Engineer: This site mixes exposed hydrophobic side chains with charged ones and open stretches of backbone, so a binder has to cover greasy surface without stranding polar groups. The target is an HTH cro/C1-type domain-containing protein from Actinomycetes.

Target sequence: MDTTDQYTQEEIPLSPKGIGTWVRKRRQTLSITQQELATSTNVSRQAIARLEKGSPDVRLSTALDAIQALRGQGNGA

Starting minibinder, 80 residues: SKEDRKRFARLIETDGGWKALKKYKRAKSKKELDALIKVARQFLRRARKALKKAKSEKERERLAKKLSKRFAKDVEKIFQ

A model of the two together, with the target as the first chain:
Amino acid sequence: MDTTDQYTQEEIPLSPKGIGTWVRKRRQTLSITQQELATSTNVSRQAIARLEKGSPDVRLSTALDAIQALRGQGNGA
Amino acid sequence: SKEDRKRFARLIETDGGWKALKKYKRAKSKKELDALIKVARQFLRRARKALKKAKSEKERERLAKKLSKRFAKDVEKIFQ
Repeated sequence: MDTTDQYTQEEIPLSPKGIGTWVRKRRQTLSITQQELATSTNVSRQAIARLEKGSPDVRLSTALDAIQALRGQGNGA
Repeated sequence: SKEDRKRFARLIETDGGWKALKKYKRAKSKKELDALIKVARQFLRRARKALKKAKSEKERERLAKKLSKRFAKDVEKIFQ
């Protein structure tokens, strides 16, 4: 464990692959299914699956909506 | 048309949006992330307005490029 920085839910990589990994990990930590996230962000489950795989064709709007949905849950505050 | 809307969305969401963000490794703080989301949503809102107002495919493409340049500058200000 010799990384320089600790990732938090607010420290998010800005590449499609980095965001995809962050979304999958955060969703799984919160016990949210892909379908539930898709419903809350008003996209198809397949769009969420592509986002999590880091597809470069994912819309920025989908990524932003998923990040906002997941960063707001589990904070407790 | 549907094909024009799809082309515009691609110019905005992938070519403009992701291209600007990929210059930076990560948002490292709540402040940077909040600022980034705000600027990105502003960019997308302006793009929707431009799509409704533009009267030709050439004008849509020109507006998409202009908005994308503005977004890149706004993102640069967040990360310097």

Analyst: All structures and outcomes here are computed predictions, untested by experiment. Residues belong to the binder unless we call them the target's.

Engineer: What is the expected effect of E13L with L21I, in helix 1? Glu13 lies against target Arg59 and hydrogen-bonds to target Leu60 and Ser61; Leu21 grazes target Leu14 and Leu60.

Analyst: Weaker predicted binding. Leu13 keeps the packing but loses the hydrogen bonds, while Ile21 remains marginal. The lost bonds are the likely cost, though the replacements are not separated.

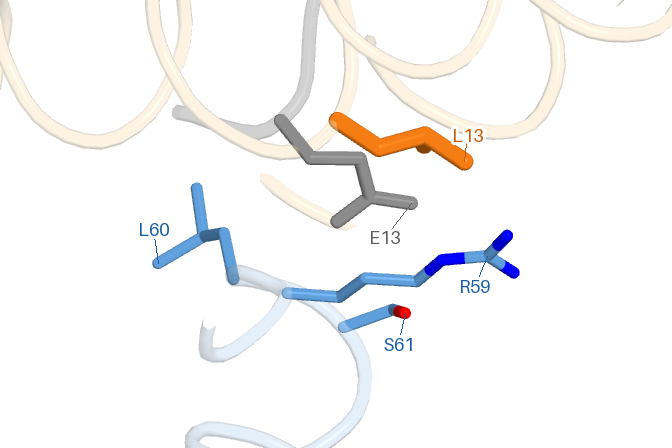
E13L beside target Arg59, Leu60 and Ser61, with the old side chain gray, the new one orange and the target's residues blue. Each close-up shows one of several predicted models, with close polar atoms joined by dashes; only those that persist from model to model count as bonds in the text.

Engineer: Gln42, in helix 2, has no lasting target contact. True or false: the Q42K mutant and the starting design bind about equally?

Analyst: True, as modelled. Lys42 finds no partner either, so the start remains our baseline.

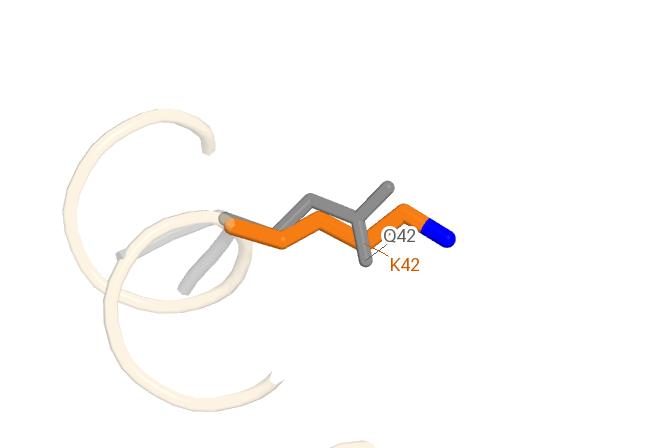
Q42K, with no target residue near enough to draw.

Engineer: Is binding better with T14V and K22R, in helix 1? Thr14 rests on target Asp57, and Lys22 skims target Leu14 and Pro16.

Analyst: Yes, it is predicted to be better, and both enter the baseline. Val14 still meets target Asp57, and Arg22 stays peripheral. Target Leu60 gains a backbone hydrogen bond with Glu13 and contact with Phe43, although Arg26 loses its salt bridge. The pair may seat the helix better.

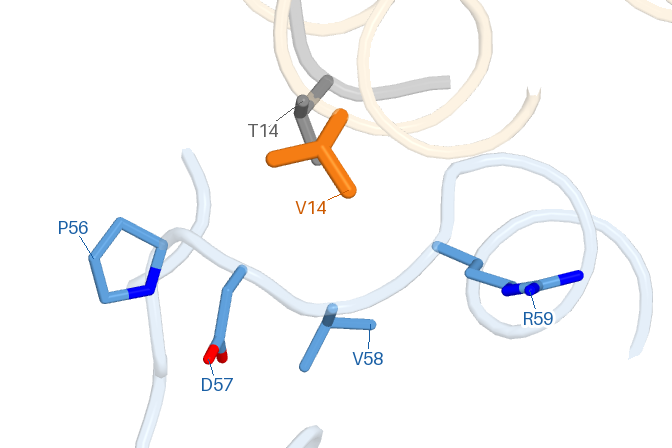
T14V beside target Pro56, Asp57, Val58 and Arg59.

Engineer: What should R26H, I37V and F79Q do? Loop residue Arg26 and helix 2's Ile37 touch the target only lightly here, while helix 3's Phe79 covers target Leu14.

Analyst: They are expected to diminish binding greatly. His26 contacts target Glu11 and Pro13, and Val37 meets target Gln68, but Gln79 loses hold of the target. Uncovering a hydrophobic leucine plausibly outweighs those gains.

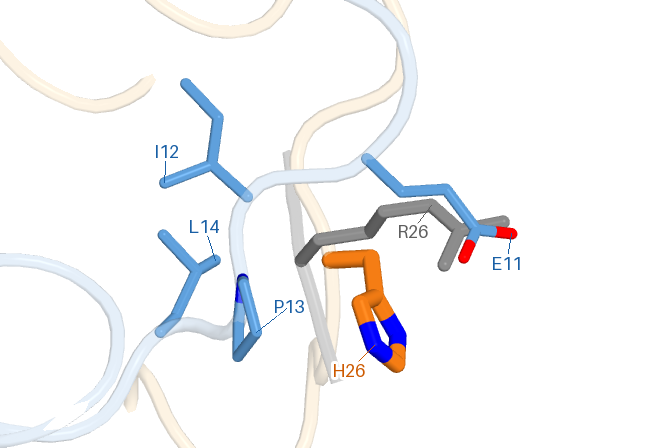
R26H beside target residues Glu11 to Leu14.

Engineer: Arg41, in helix 2, leans on target Leu64 and pairs with target Asp65; Ser68 and Ala72, in helix 3, lack stable target contacts. True or false: R41Y, S68I and A72E leave binding about equal?

Analyst: False; predicted binding improves, and all three carry forward. Tyr41 keeps the packing and hydrogen-bonds to target Asp65 and to the backbone of both target residues. A ring with a hydroxyl may suit this mixed patch, though Ile68 and Glu72, still out of contact, could help indirectly.

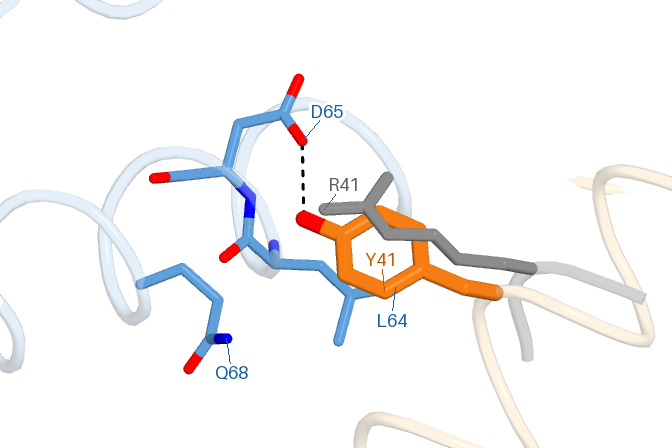
R41Y beside target Leu64, Asp65 and Gln68.

Engineer: Do Y24K, K28G and K30D, in and around the loop, improve binding? Tyr24 brushes target Leu14, Lys28 target Glu10 and Glu11, and Lys30 target Arg71.

Analyst: No, the prediction is worse. Lys24 has no lasting contact, and the other two remain marginal. The contacts explain little; glycine may loosen the loop.

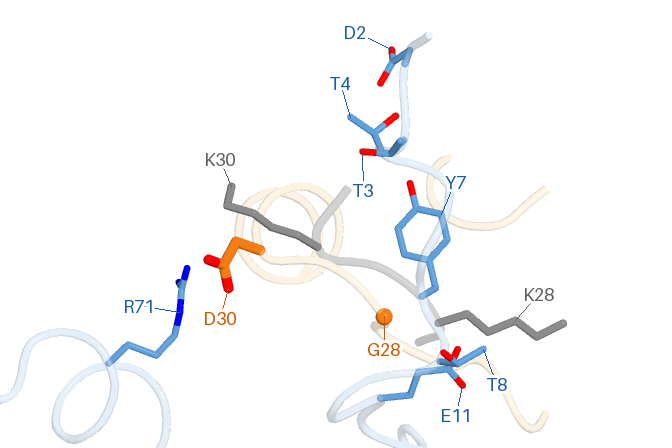
K30D and K28G, with target residues including Tyr7, Glu11 and Arg71.

Engineer: What is expected from K25W with K30T? Lys25, in the loop, bonds backbone to backbone with target Leu14, and Lys30 just reaches target Arg71.

Analyst: Binding is expected to weaken. Trp25 keeps the backbone bond and Thr30 grazes target Glu10 and Arg71, so the contacts offer no clear cause.

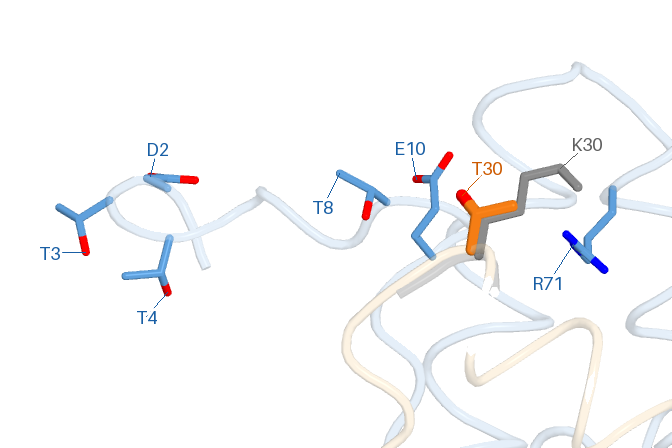
K30T, with target residues including Glu10 and Arg71.

Engineer: Val14 sits on target Asp57, and Tyr41 bonds to target Leu64 and Asp65. True or false: a mutant with V14T and Y41V matches the baseline?

Analyst: False; it is predicted to bind worse. Thr14 keeps its contact, but Val41 only skims target Leu64 and Gln68. Losing tyrosine's reach and hydroxyl probably hurts, and the return to threonine may contribute.

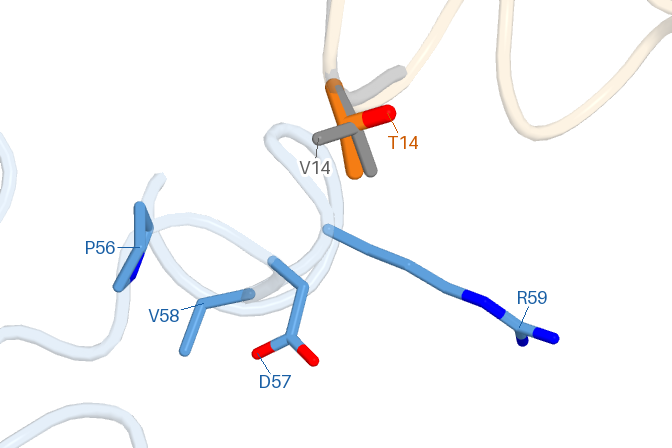
V14T beside target residues Pro56 to Arg59.

Engineer: Is binding better with Y41W and L44F, in helix 2? Tyr41 has those same bonds, and Leu44 rests against target Ser61.

Analyst: No, about the same in the prediction, so the baseline stands. Trp41 hardly reaches target Asp65, while Phe44 covers target Leu60 and Ser61. Neighbouring contacts shift too, and gains may offset losses.

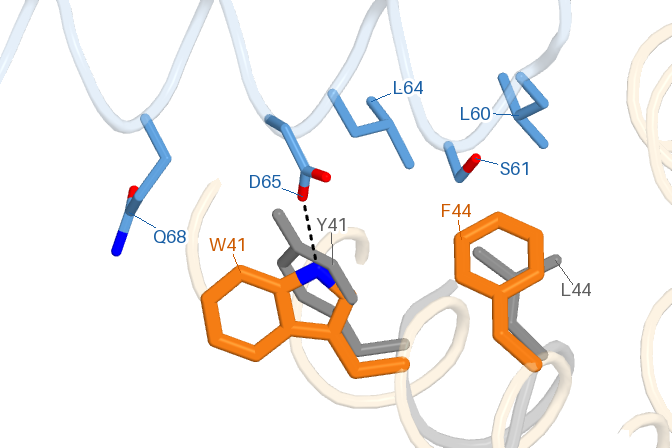
Y41W and L44F beside target Leu60, Ser61, Leu64, Asp65 and Gln68.

Engineer: What should E13Q, G17D and F79L do? Glu13 engages target Arg59 through Ser61, Gly17 in helix 1 grazes target Leu60, and Phe79 covers target Leu14.

Analyst: Predicted binding falls sharply. No reliable bound arrangement emerges, so the new contacts are unknown. Aspartate could put charge and bulk beside a target leucine, but any of the three might be responsible.

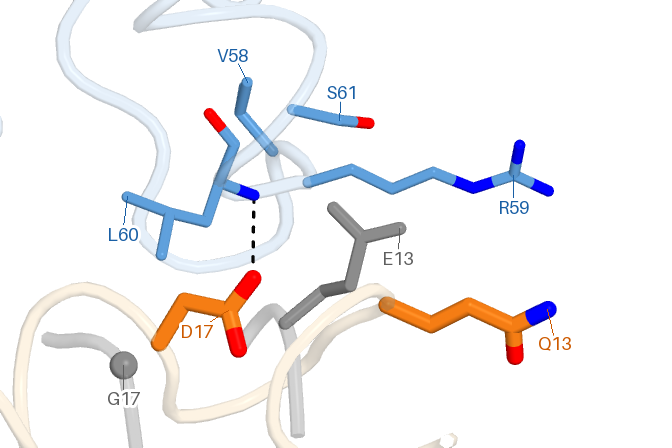
E13Q and G17D with target residues Val58 to Ser61.

Engineer: Ser29, in the loop, lightly touches target Glu10. True or false: S29A leaves binding about equal?

Analyst: False; modelled binding is worse. Ala29 keeps that faint contact, so the interface does not explain it. Serine just ahead of a helix often caps it, which alanine's side chain cannot do.

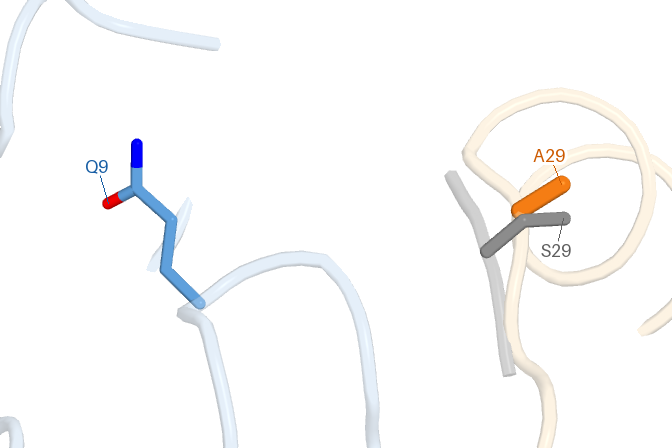
S29A beside target Gln9.

Engineer: Do E13A and K25S improve binding? Glu13 hydrogen-bonds to target Leu60 and Ser61, and Lys25 to target Leu14.

Analyst: No, they are predicted to worsen it. Ser25 preserves its backbone bond, whereas Ala13 retains only packing against target Arg59. That points toward position 13 without isolating it.

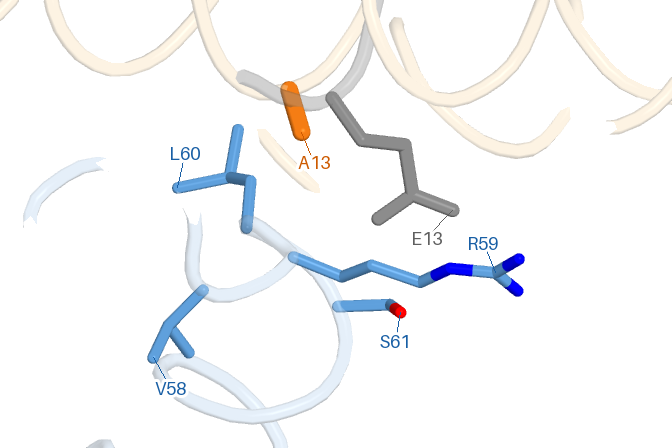
E13A beside target residues Val58 to Ser61.

Engineer: What is the expected effect of R26K with L44F? In this baseline Arg26 forms a salt bridge with target Glu11, and Leu44 meets target Ser61.

Analyst: Essentially none is expected, and neither is kept. Lys26 preserves the bridge. Phe44 adds target Leu60 and Leu64, but Leu36 and Ala40 lose their packing, suggesting that the ring merely redistributes contact.

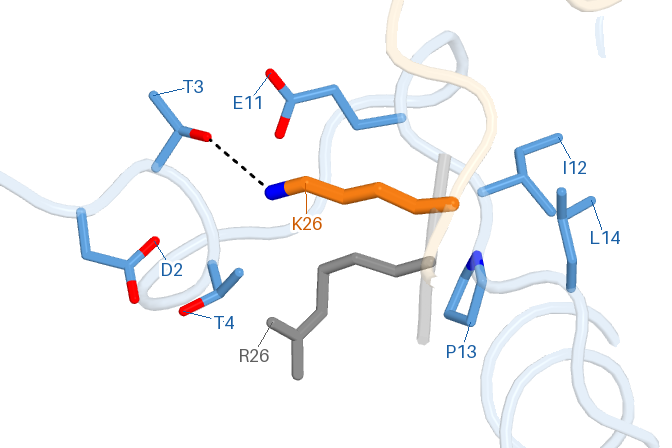
R26K, with target residues including Glu11, Ile12 and Pro13.

Engineer: Tyr24, ending helix 1, only brushes target Leu14. True or false: the Y24G mutant and the baseline bind about equally?

Analyst: False; the mutant is predicted to bind better and becomes the baseline. Gly24 remains marginal, while Trp18 gains contact with target Ser15. Glycine may ease the turn into the loop; that added contact alone is a poor explanation, since it also appears in mutants that fare worse.

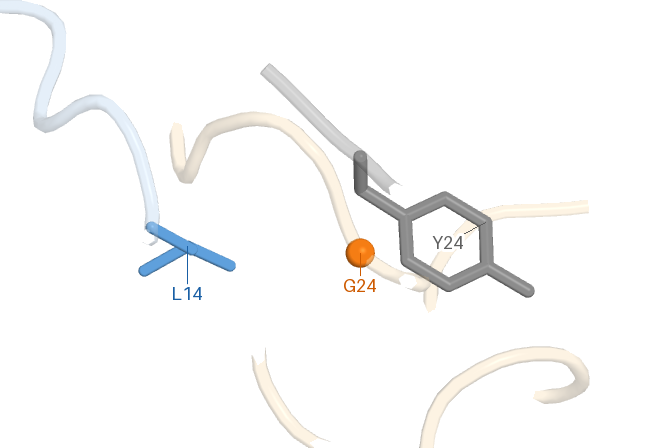
Y24G beside target Leu14.

Engineer: Val14 lies against target Asp57. Is binding better with V14I?

Analyst: No, computed binding is about the same, so valine stays. Ile14 touches the same residue, and its extra carbon apparently adds little.

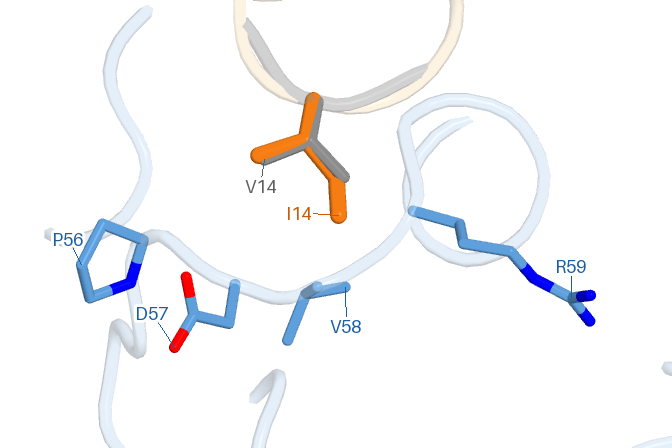
V14I beside target residues Pro56 to Arg59.

Engineer: What should F71I and F79L do? These helix 3 rings cover target Leu60 and Leu14, respectively.

Analyst: They are expected to diminish binding greatly. Ile71 loses stable contact, and Leu79 scarcely reaches target Leu14. Both remain hydrophobic, so size and shape probably matter, perhaps for the binder's own core as well.

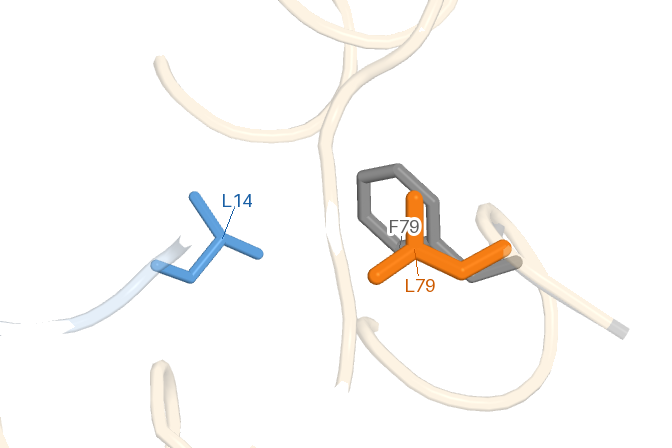
F79L beside target Leu14.

Engineer: Trp18, in helix 1, nestles among target Ser15, Pro16, Ile19, Leu60 and Ala63 and bonds to target Val58's backbone. In helix 2, Asp34 pairs with target Arg71 and Ile37 meets target Gln68. True or false: W18N, D34E and I37P leave binding about equal?

Analyst: False; the prediction is far worse. Asn18 keeps the hydrogen bond but loses the packing, and Glu34 loses the salt bridge. Pro37 retains its contact yet may distort the helix. Each could contribute.

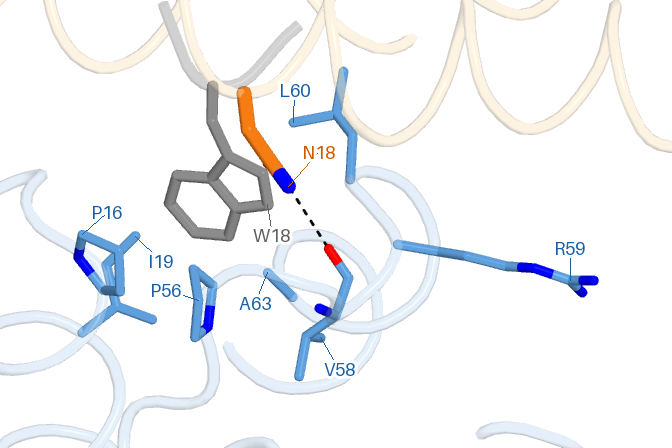
W18N, with target residues including Pro16, Ile19, Val58, Leu60 and Ala63.

Engineer: Does E13M improve binding? Glu13 rests on target Arg59 and bonds to target Leu60 and Ser61.

Analyst: No, predicted binding is worse. Met13 keeps the packing and the backbone-to-backbone bond with target Leu60, but loses the side-chain hydrogen bonds. This lone replacement suggests that the carboxylate matters, consistent with the leucine, glutamine and alanine mutants.

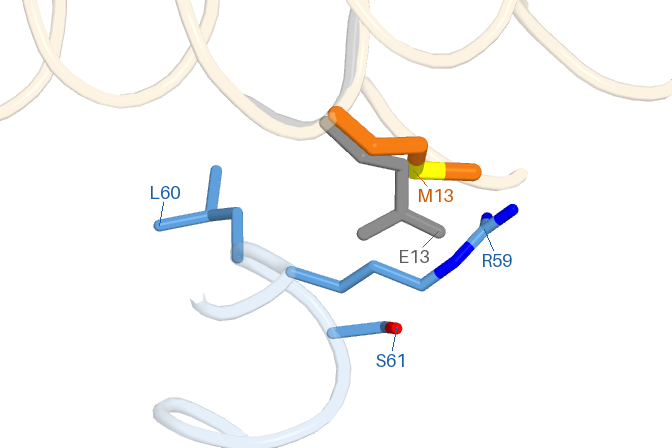
E13M beside target Arg59, Leu60 and Ser61.

Engineer: What is expected from K25V with R26S? Lys25 bonds to target Leu14's backbone, and Arg26 touches target Pro13 and pairs with target Glu11.

Analyst: No appreciable change in predicted binding, so neither is kept. Val25 retains the backbone bond, Ser26 hydrogen-bonds to target Glu11, and Glu13 gains a salt bridge with target Arg59. These may compensate for the lost charge pair.

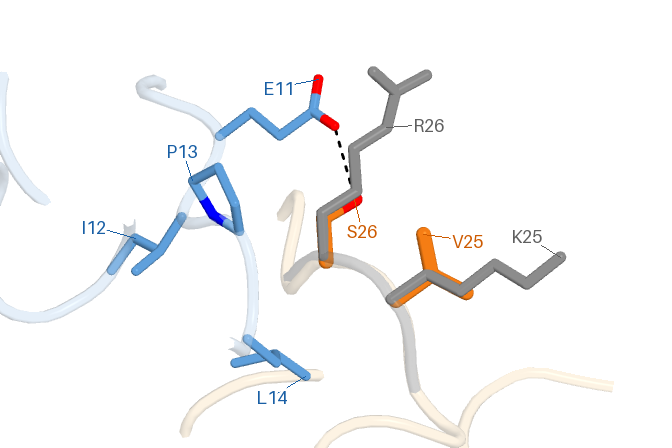
R26S and K25V beside target residues Glu11 to Leu14.

Engineer: Which design comes out best overall?

Analyst: The one carrying T14V, K22R, Y24G, R41Y, S68I and A72E. It is predicted to bind far better than the start, with a confidently modelled interface.

Its sequence: SKEDRKRFARLIEVDGGWKALRKGKRAKSKKELDALIKVAYQFLRRARKALKKAKSEKERERLAKKLIKRFEKDVEKIFQ

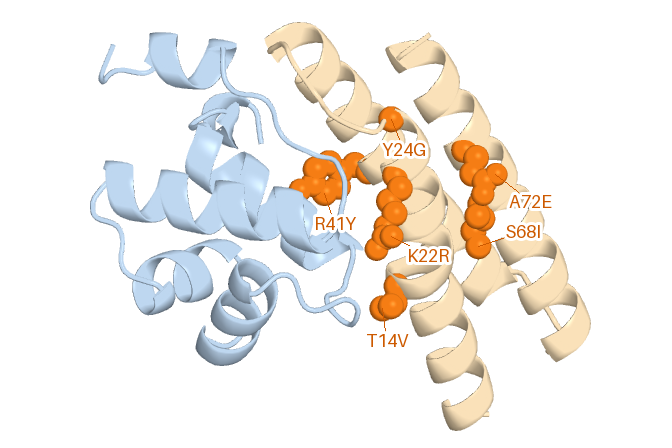
The whole final complex, with the target pale blue, the binder pale orange and side chains that differ from the start as orange spheres.

Engineer: What does this target want from a binder?

Analyst: The predictions favor large aromatics over its hydrophobic surface: Trp18 among target Pro16, Ile19 and Leu60, Phe71 on target Leu60, and Phe79 on target Leu14. They also favor Tyr41 at target Leu64 and Asp65, although the evidence for all four comes from combined replacements. Glutamate at 13, bonding to target Leu60 and Ser61, has more direct support.

Around these, the favored design has valine at 14, where isoleucine does about as well, Asp34 facing target Arg71, and a loop whose backbone pairs with target Ile12 and Leu14. Positions 25 and 26 tolerate some changes, while Gly24 and Ser29 are preferred despite scant contact, possibly because they shape the loop. The predictions argue against removing the carboxylate at 13 or shrinking the interface aromatics and, less certainly, against charge at 17 or proline within helix 2.